# Side-chain replacements in a nanobody against a staphylococcal AMP-binding enzyme

The surface covered by the nanobody is made largely of loops, together with short stretches of strand and the end of a helix. It belongs to an AMP-binding enzyme from Staphylococcus and mixes nonpolar side chains with acidic ones. All structures and binding effects described here are predicted by computation, and none has been measured in the laboratory.

Target sequence: MTVTLRERDDAGIGQLFVKSPMTFSGYLGEASVNEWIATGDYARIENDVLYLKGRVQDRLIIGGKNVYPAVIEQHLKQRPEIVDVVIVRLPHDKLGELAIALYTGPEQLDIQAVRHWLSSRVSRYEIPSKFIYVATLPYTESGKVSRKMAQTCYERGDYQ

Starting nanobody (VHH, 116 residues): QVQLVESGGGLVQPRGSLRLSCAASGFTSSILYMSWYRQAPGKEREMVSTIVINKDYTNYSDSVKGRFTISRDNAKNTVYLHMNSLKPEDTAVYYCNAATRGGGPWGQGTQVTVSS

The two are predicted to dock like this:
Amino acid sequence: MTVTLRERDDAGIGQLFVKSPMTFSGYLGEASVNEWIATGDYARIENDVLYLKGRVQDRLIIGGKNVYPAVIEQHLKQRPEIVDVVIVRLPHDKLGELAIALYTGPEQLDIQAVRHWLSSRVSRYEIPSKFIYVATLPYTESGKVSRKMAQTCYERGDYQ
Amino acid sequence: QVQLVESGGGLVQPRGSLRLSCAASGFTSSILYMSWYRQAPGKEREMVSTIVINKDYTNYSDSVKGRFTISRDNAKNTVYLHMNSLKPEDTAVYYCNAATRGGGPWGQGTQVTVSS
């Protein structure tokens, strides 16, 4: 399967496109032979290895920097005290947006310790500005956290 | 559905030991973490210990740290509470709780009585 990245940023992350064989095509009725199909993902390719960064619509811009919620969530889920976590956005006059972490687990985090731990793993712009402990998150039928629903719940005040 | 059955309660002398079991059945793959709570007569139910399934995380209330240990046997879908150095103030009904994404069940409880 052939892949390419379009509109790559300074970090080499771009929108992922694939050219698939005829037998794999036909989803959504798009042209299926020898045409590039947008996957809807951001990715980086390094040494012929594909690294997915998240959905195109989920990207945040914080202080002029690209921030990928899925990458932050993957780091945070390495912590044994976090069961589920989702990043939602909050508009900000100066920075454009802020990343807000909604998380579940058996107890509230030591936020200072988690921020310190993250500081060696992600850039300062990727560290969530706020961590909110919640009893539950909205899940899809597959059992994954729904970012869209979490964003809606956050905006209407469900997580105050 | 998930069902929980506690067992192992009983009467024990001070500084004695006891092991509680919480056997889970049904849709056990939905369980995210399991907890022990206790409730003494006239008091509110309080958290004792929690274990996150499939992660290396346990937590204890201050009143039991160093004396109680929570563990799991994934093959049997069973969580244990190993209680050592028991005191009369540990006397309570001990309840098991399983946390799932759709809410979680409680067991019926098992009585632990530490004689004075």

Residues are numbered sequentially along each chain, without an antibody numbering scheme. The nanobody's CDR1 lies against the target's Val83, Gly105 and Pro106. CDR2 spans the segment from Lys77 to Ile82 and also reaches Pro106 and Glu107, while CDR3 meets Asp84 and Tyr139.

Each design makes one replacement in the nanobody and is compared with the current lead, the best sequence up to that point.

## 1. Tyr33→Trp

In the starting nanobody, Tyr33 of CDR1 rests against the target's Val83, Gly105 and Pro106. Its replacement by tryptophan gives a better predicted binder, which becomes the current lead. The indole touches the same residues, and its broader face probably covers this nonpolar patch more completely.

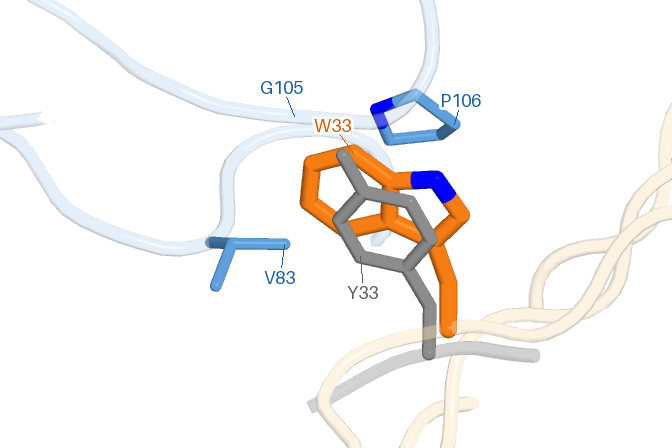
Tyr33→Trp beside Val83, Gly105 and Pro106, with the old side chain in gray, the new one in orange and the target's residues in blue. In every panel, a dashed line is a polar contact in that particular model; only those that persist from model to model count as bonds in the text.

## 2. Asn59→Ser

Asn59 of CDR2, which forms a hydrogen bond with the target's Glu107, is shortened to serine. Predicted binding is essentially unchanged, and the lead keeps asparagine. Serine only grazes Glu107, suggesting that the hydrogen bond contributes little, perhaps because the nanobody's Tyr57 also bonds to that glutamate.

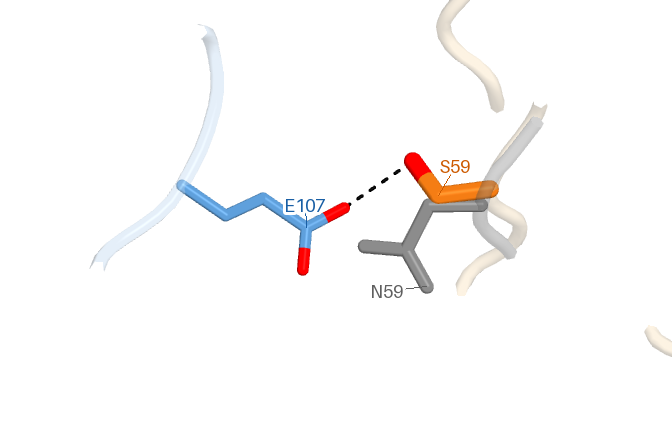
Asn59→Ser, shown with the target's Glu107.

## 3. Lys55→Asp

Lys55 of CDR2 donates hydrogen bonds to the target backbone at Lys77, Arg79 and Ile82, and lies along Pro80. Aspartate in its place is predicted to diminish binding sharply, and the model no longer positions the nanobody reliably. Backbone carbonyls at the end of a helix make a natural site for an ammonium group. A short, negative side chain would neither reach those oxygens nor complement them.

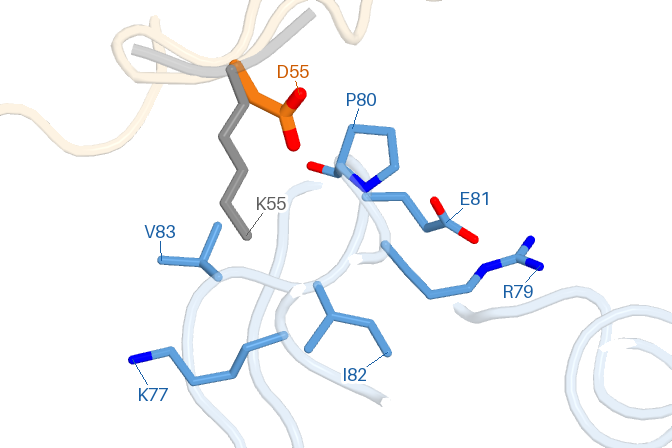
Lys55→Asp, laid onto the earlier design's pose, with target residues Lys77 and Arg79 through Val83.

## 4. Asn59→Trp

Here tryptophan replaces Asn59, the hydrogen-bonding partner of the target's Glu107. The modelled interface deteriorates severely, leaving no dependable binding geometry. Since serine is tolerated, loss of the hydrogen bond is an unlikely cause. The large ring more probably cannot be accommodated beside the glutamate.

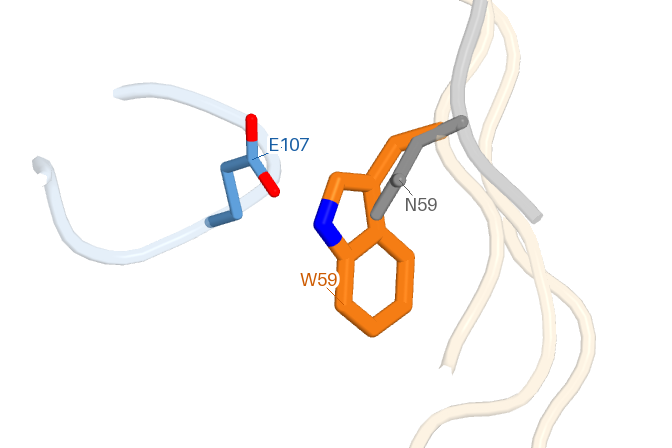
Asn59→Trp next to Glu107 of the target.

## 5. Val52→Ser

Val52 of CDR2 sits against the ring of the target's Pro106 and is replaced by serine. The result is a much poorer predicted binder whose placement on the target is uncertain. A small hydroxyl side chain would remove nonpolar surface and put a polar group where it may find no partner.

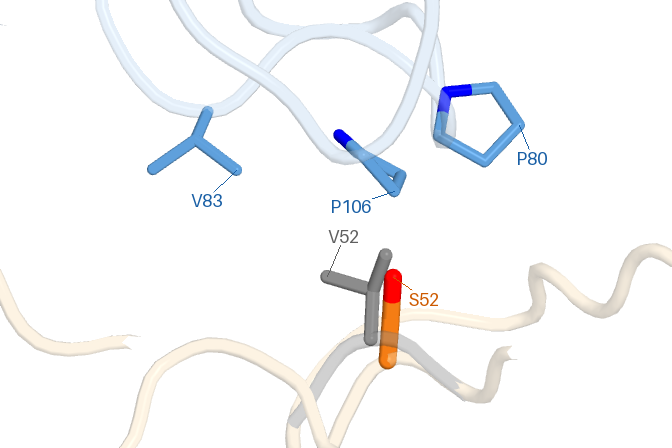
Val52→Ser with the target's Pro80, Val83 and Pro106.

## 6. Asn59→Asp

This replacement turns the amide of Asn59, hydrogen-bonded to the target's Glu107, into a carboxylate of nearly the same shape. It is expected to hurt binding and is not kept. Asp59 brings a negative charge close to that of Glu107, so repulsion is a plausible cause in this lead.

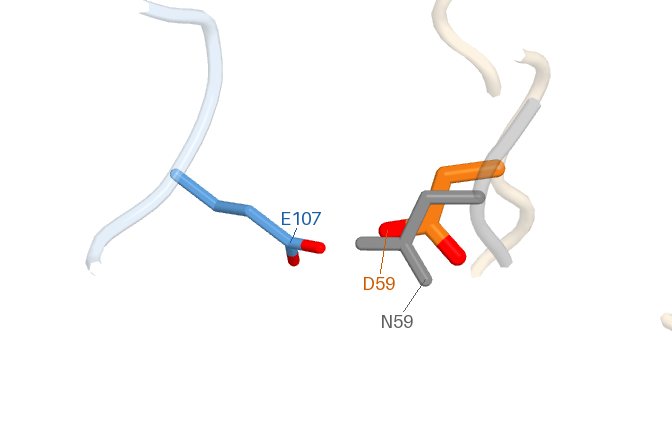
Asn59→Asp alongside the target's Glu107.

## 7. Arg101→Tyr

In the current lead, Arg101 of CDR3 forms a salt bridge with the target's Asp84 and a backbone hydrogen bond with Thr136, and it both bonds to and lies against Tyr139. Replacing it with tyrosine is predicted to diminish binding greatly. No reliable arrangement of the complex emerges. A rigid, neutral ring probably cannot reproduce arginine's combination of reach, charge and hydrogen-bond donors, although this design does not show which matters most.

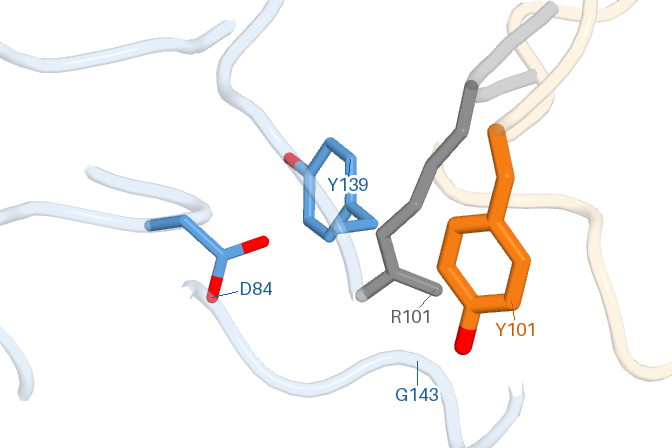
Arg101→Tyr among target residues Asp84, Tyr139 and Gly143.

## 8. Gly104→Asn

The nanobody's Gly104, in CDR3, makes no persistent contact with the target. With asparagine at this position the modelled interface improves greatly, and the design becomes the current lead, carrying Trp33 and Asn104.

Asn104 has no persistent contact either, but other residues adjust. Val52 now touches the target's Val83, and Tyr57 packs against Glu107. Arg101 gains a hydrogen bond to the backbone of Gly143 while giving up its salt bridge with Asp84, which is therefore not essential to the prediction. Replacing a flexible glycine may favor a CDR3 conformation that seats the nanobody better, though the contacts do not establish this.

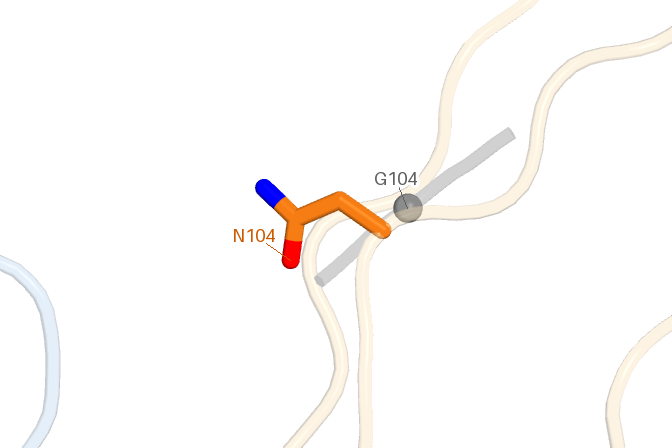
Gly104→Asn in the nanobody, with no target residue near enough to be drawn.

## 9. Leu32→Asp

Leu32 of CDR1 makes a nonpolar contact with the target's Val83. The aspartate design is a poorer predicted binder and is set aside. Asp32 still touches Val83, but its charge lies near the target's Asp84, and the contact between the nanobody's Val52 and Val83 disappears. Repulsion and the loss of leucine's shape may both contribute.

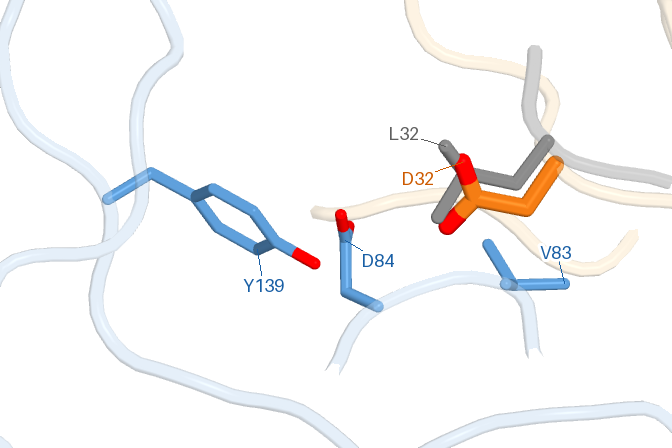
Leu32→Asp with Val83, Asp84 and Tyr139 of the target.

## 10. Thr50→Pro

Thr50 of CDR2 lies against the target's Pro106. Proline here is predicted to boost binding, and it joins Trp33 and Asn104 in the current lead. Pro50 keeps the contact with Pro106, while packing against Glu107 passes from the nanobody's Tyr57 to Asn59. A compact nonpolar ring may suit the target's proline better than a hydroxyl-bearing side chain, and may also restrain the local backbone.

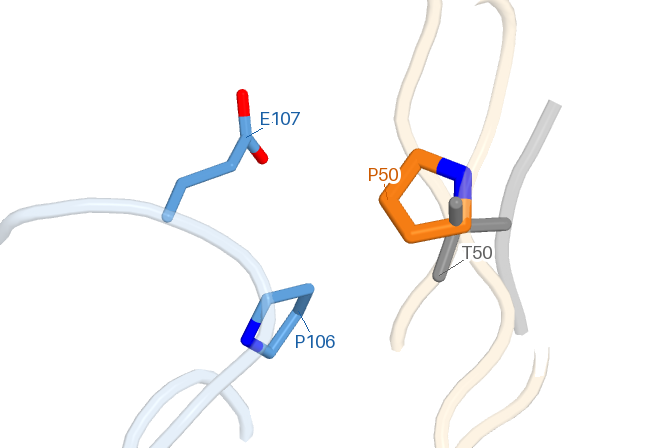
Thr50→Pro facing the target's Pro106 and Glu107.

## 11. Lys55→Phe

Phenylalanine replaces Lys55, which still touches the target's Pro80 and bonds to the backbone of Lys77, Arg79 and Ile82. This is expected to hurt binding badly, and the model fails to settle on a credible complex. Although a phenyl ring could in principle pack against proline, it has no donor for the carbonyls. Simply avoiding a negative charge appears insufficient at this position.

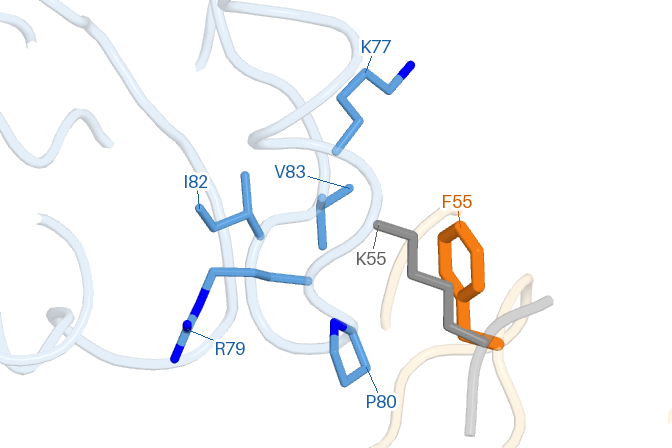
Lys55→Phe, laid onto the earlier design's pose, with the target's Lys77, Arg79, Pro80, Ile82 and Val83.

## 12. Asn59→Asp

Aspartate is now introduced into the lead containing Pro50 and Asn104, where Asn59 both bonds to and packs against the target's Glu107. Predicted binding stays about the same, and the lead retains asparagine. Asp59 preserves the packing but again brings like charges together. That packing may offset the repulsion, although the contacts do not fully explain the difference from design 6. The cost of a replacement can evidently depend on the surrounding sequence.

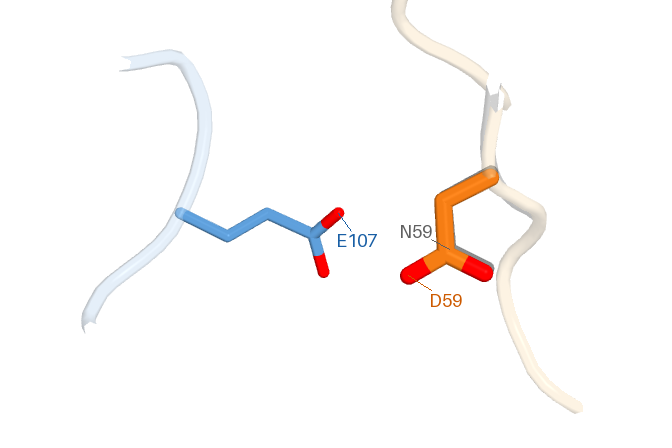
Asn59→Asp in the Pro50 and Asn104 background, shown with the target's Glu107.

## 13. Lys55→Tyr

Lys55, with its bonds to the target backbone at Lys77, Arg79 and Ile82 and its contact with Pro80, is replaced by tyrosine. Binding is predicted to diminish steeply, with no trustworthy placement of the nanobody. A hydroxyl on a rigid ring seems a poor substitute for a charged group that can engage converging carbonyls. Together with the aspartate and phenylalanine designs, this points to a need for a slender, positive donor.

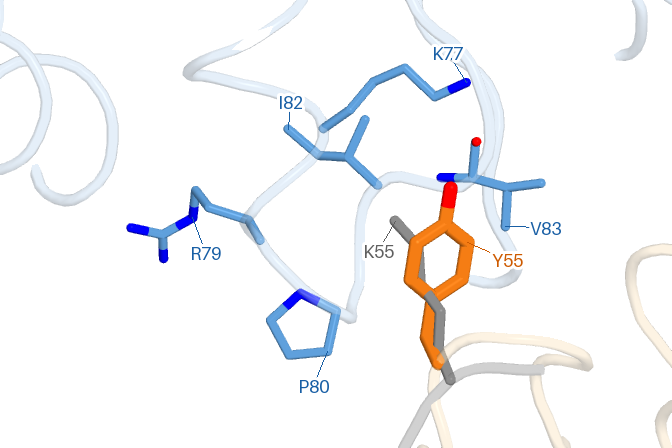
Lys55→Tyr, laid onto the earlier design's pose, near target residues Lys77, Arg79, Pro80, Ile82 and Val83.

## 14. Val52→Tyr

Val52 of the current lead touches both Val83 and Pro106 of the target. When it becomes tyrosine, the modelled interface deteriorates drastically and the orientation of the nanobody is left in doubt. The space between these target residues is probably too confined for an aromatic ring, just as serine may be too small and polar to fill it.

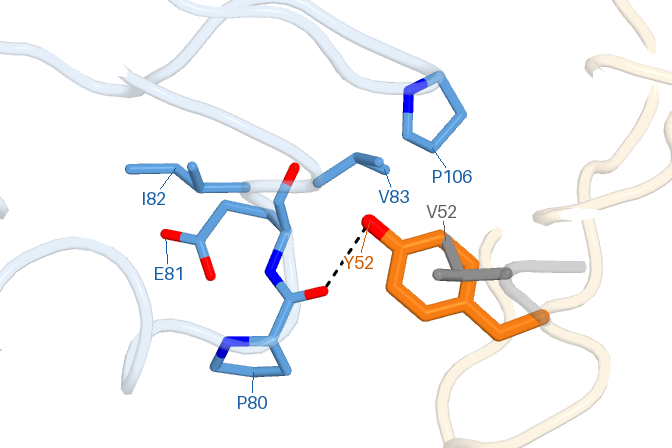
Val52→Tyr with the target's Pro80 through Val83 and Pro106.

## 15. Val52→Leu

Leucine, one carbon larger, takes the place of Val52 against the target's Val83 and Pro106. This design is a far poorer predicted binder. Leu52 touches the same residues, so the contacts alone do not account for the loss. Considered with serine and tyrosine, the result suggests that the site depends on valine's size and branching as well as its nonpolar character.

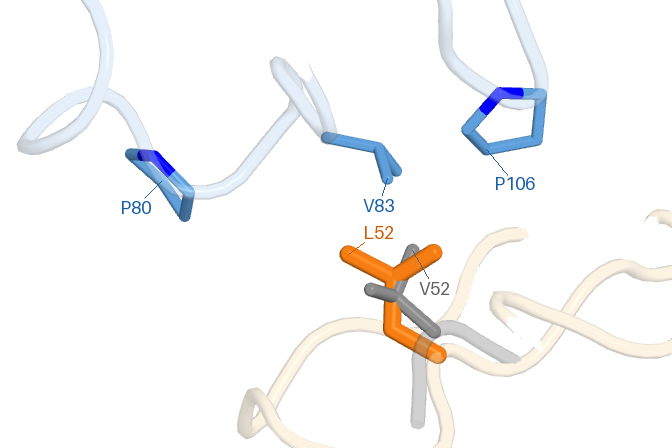
Val52→Leu beside target residues Pro80, Val83 and Pro106.

## 16. Pro50→Leu

Pro50, which rests on the target's Pro106, is replaced by leucine. The change is expected to hurt binding substantially and is not adopted. Leu50 keeps the Pro106 contact and extends to Glu107, so a wider reach is no guarantee of a better fit. Both threonine and proline are more compact, and leucine may crowd this loop of the target.

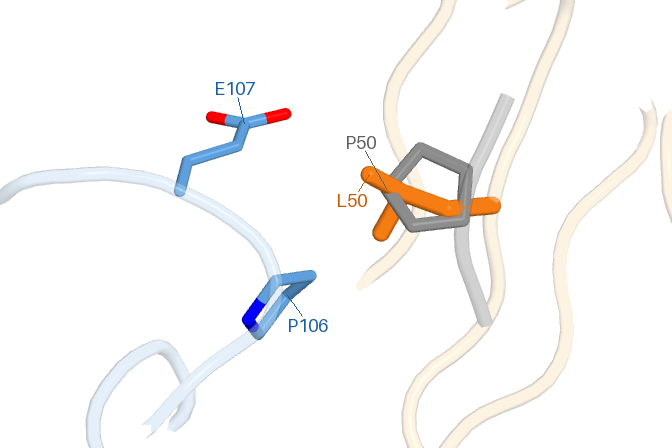
Pro50→Leu with Pro106 and Glu107 of the target.

## 17. Leu32→Ile

Leu32, in contact with the target's Val83, is replaced by its isomer isoleucine. The modelled interface deteriorates markedly. Ile32 still touches Val83, but elsewhere Trp33 loses a contact with the target's Thr104, Val52 leaves Val83, and Arg101 loses its bond to the Gly143 backbone. Branching closer to the main chain may shift CDR1 and unsettle its neighbors. Aspartate also disturbs Val52, which suggests that leucine's shape helps seat the surrounding interface.

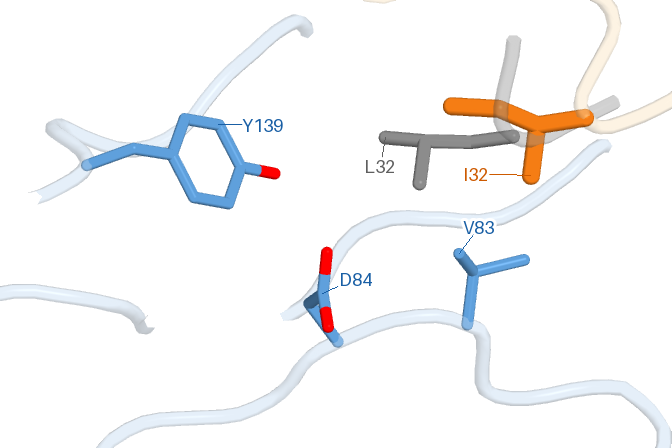
Leu32→Ile near the target's Val83, Asp84 and Tyr139.

## The final design and what the target favors

The best design overall is design 10, which combines Tyr33→Trp, Gly104→Asn and Thr50→Pro. It is a far better predicted binder than the starting nanobody, and its interface is modelled with confidence.

Final sequence: QVQLVESGGGLVQPRGSLRLSCAASGFTSSILWMSWYRQAPGKEREMVSPIVINKDYTNYSDSVKGRFTISRDNAKNTVYLHMNSLKPEDTAVYYCNAATRGGNPWGQGTQVTVSS

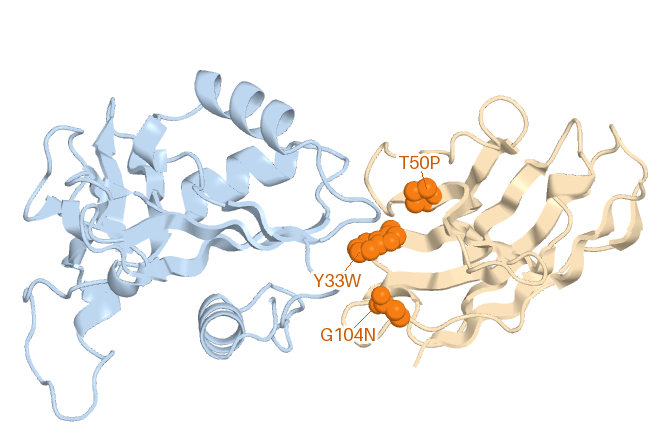
The final complex, with the target in pale blue, the nanobody in pale orange and the side chains that differ from the start as orange spheres.

The predictions favor closely fitted nonpolar side chains over the target's Val83 and Pro106. In the nanobody these are a broad tryptophan at position 33, a compact proline at 50, valine at 52 and leucine at 32. Shape appears to matter as much as hydrophobicity, since leucine at 50 or 52 and isoleucine at 32 are all strongly disfavored.

Long, positive side chains are favored on either side of this core. Lys55 engages the target backbone at Lys77, Arg79 and Ile82, while Arg101 lies against Tyr139 and bonds to the Gly143 backbone. Tyr57, never varied, covers the target's Pro80, Glu81 and Pro106 and bonds to Glu107. Position 59 accepts a small polar residue, and asparagine is preferred to glycine at the nanobody's position 104, apparently for an indirect effect.

The predictions argue against aromatic rings at nanobody positions 52, 55, 59 and 101, serine at 52, and aspartate at 32 or 55. Aspartate at 59, close to the target's Glu107, is at best neutral for predicted binding.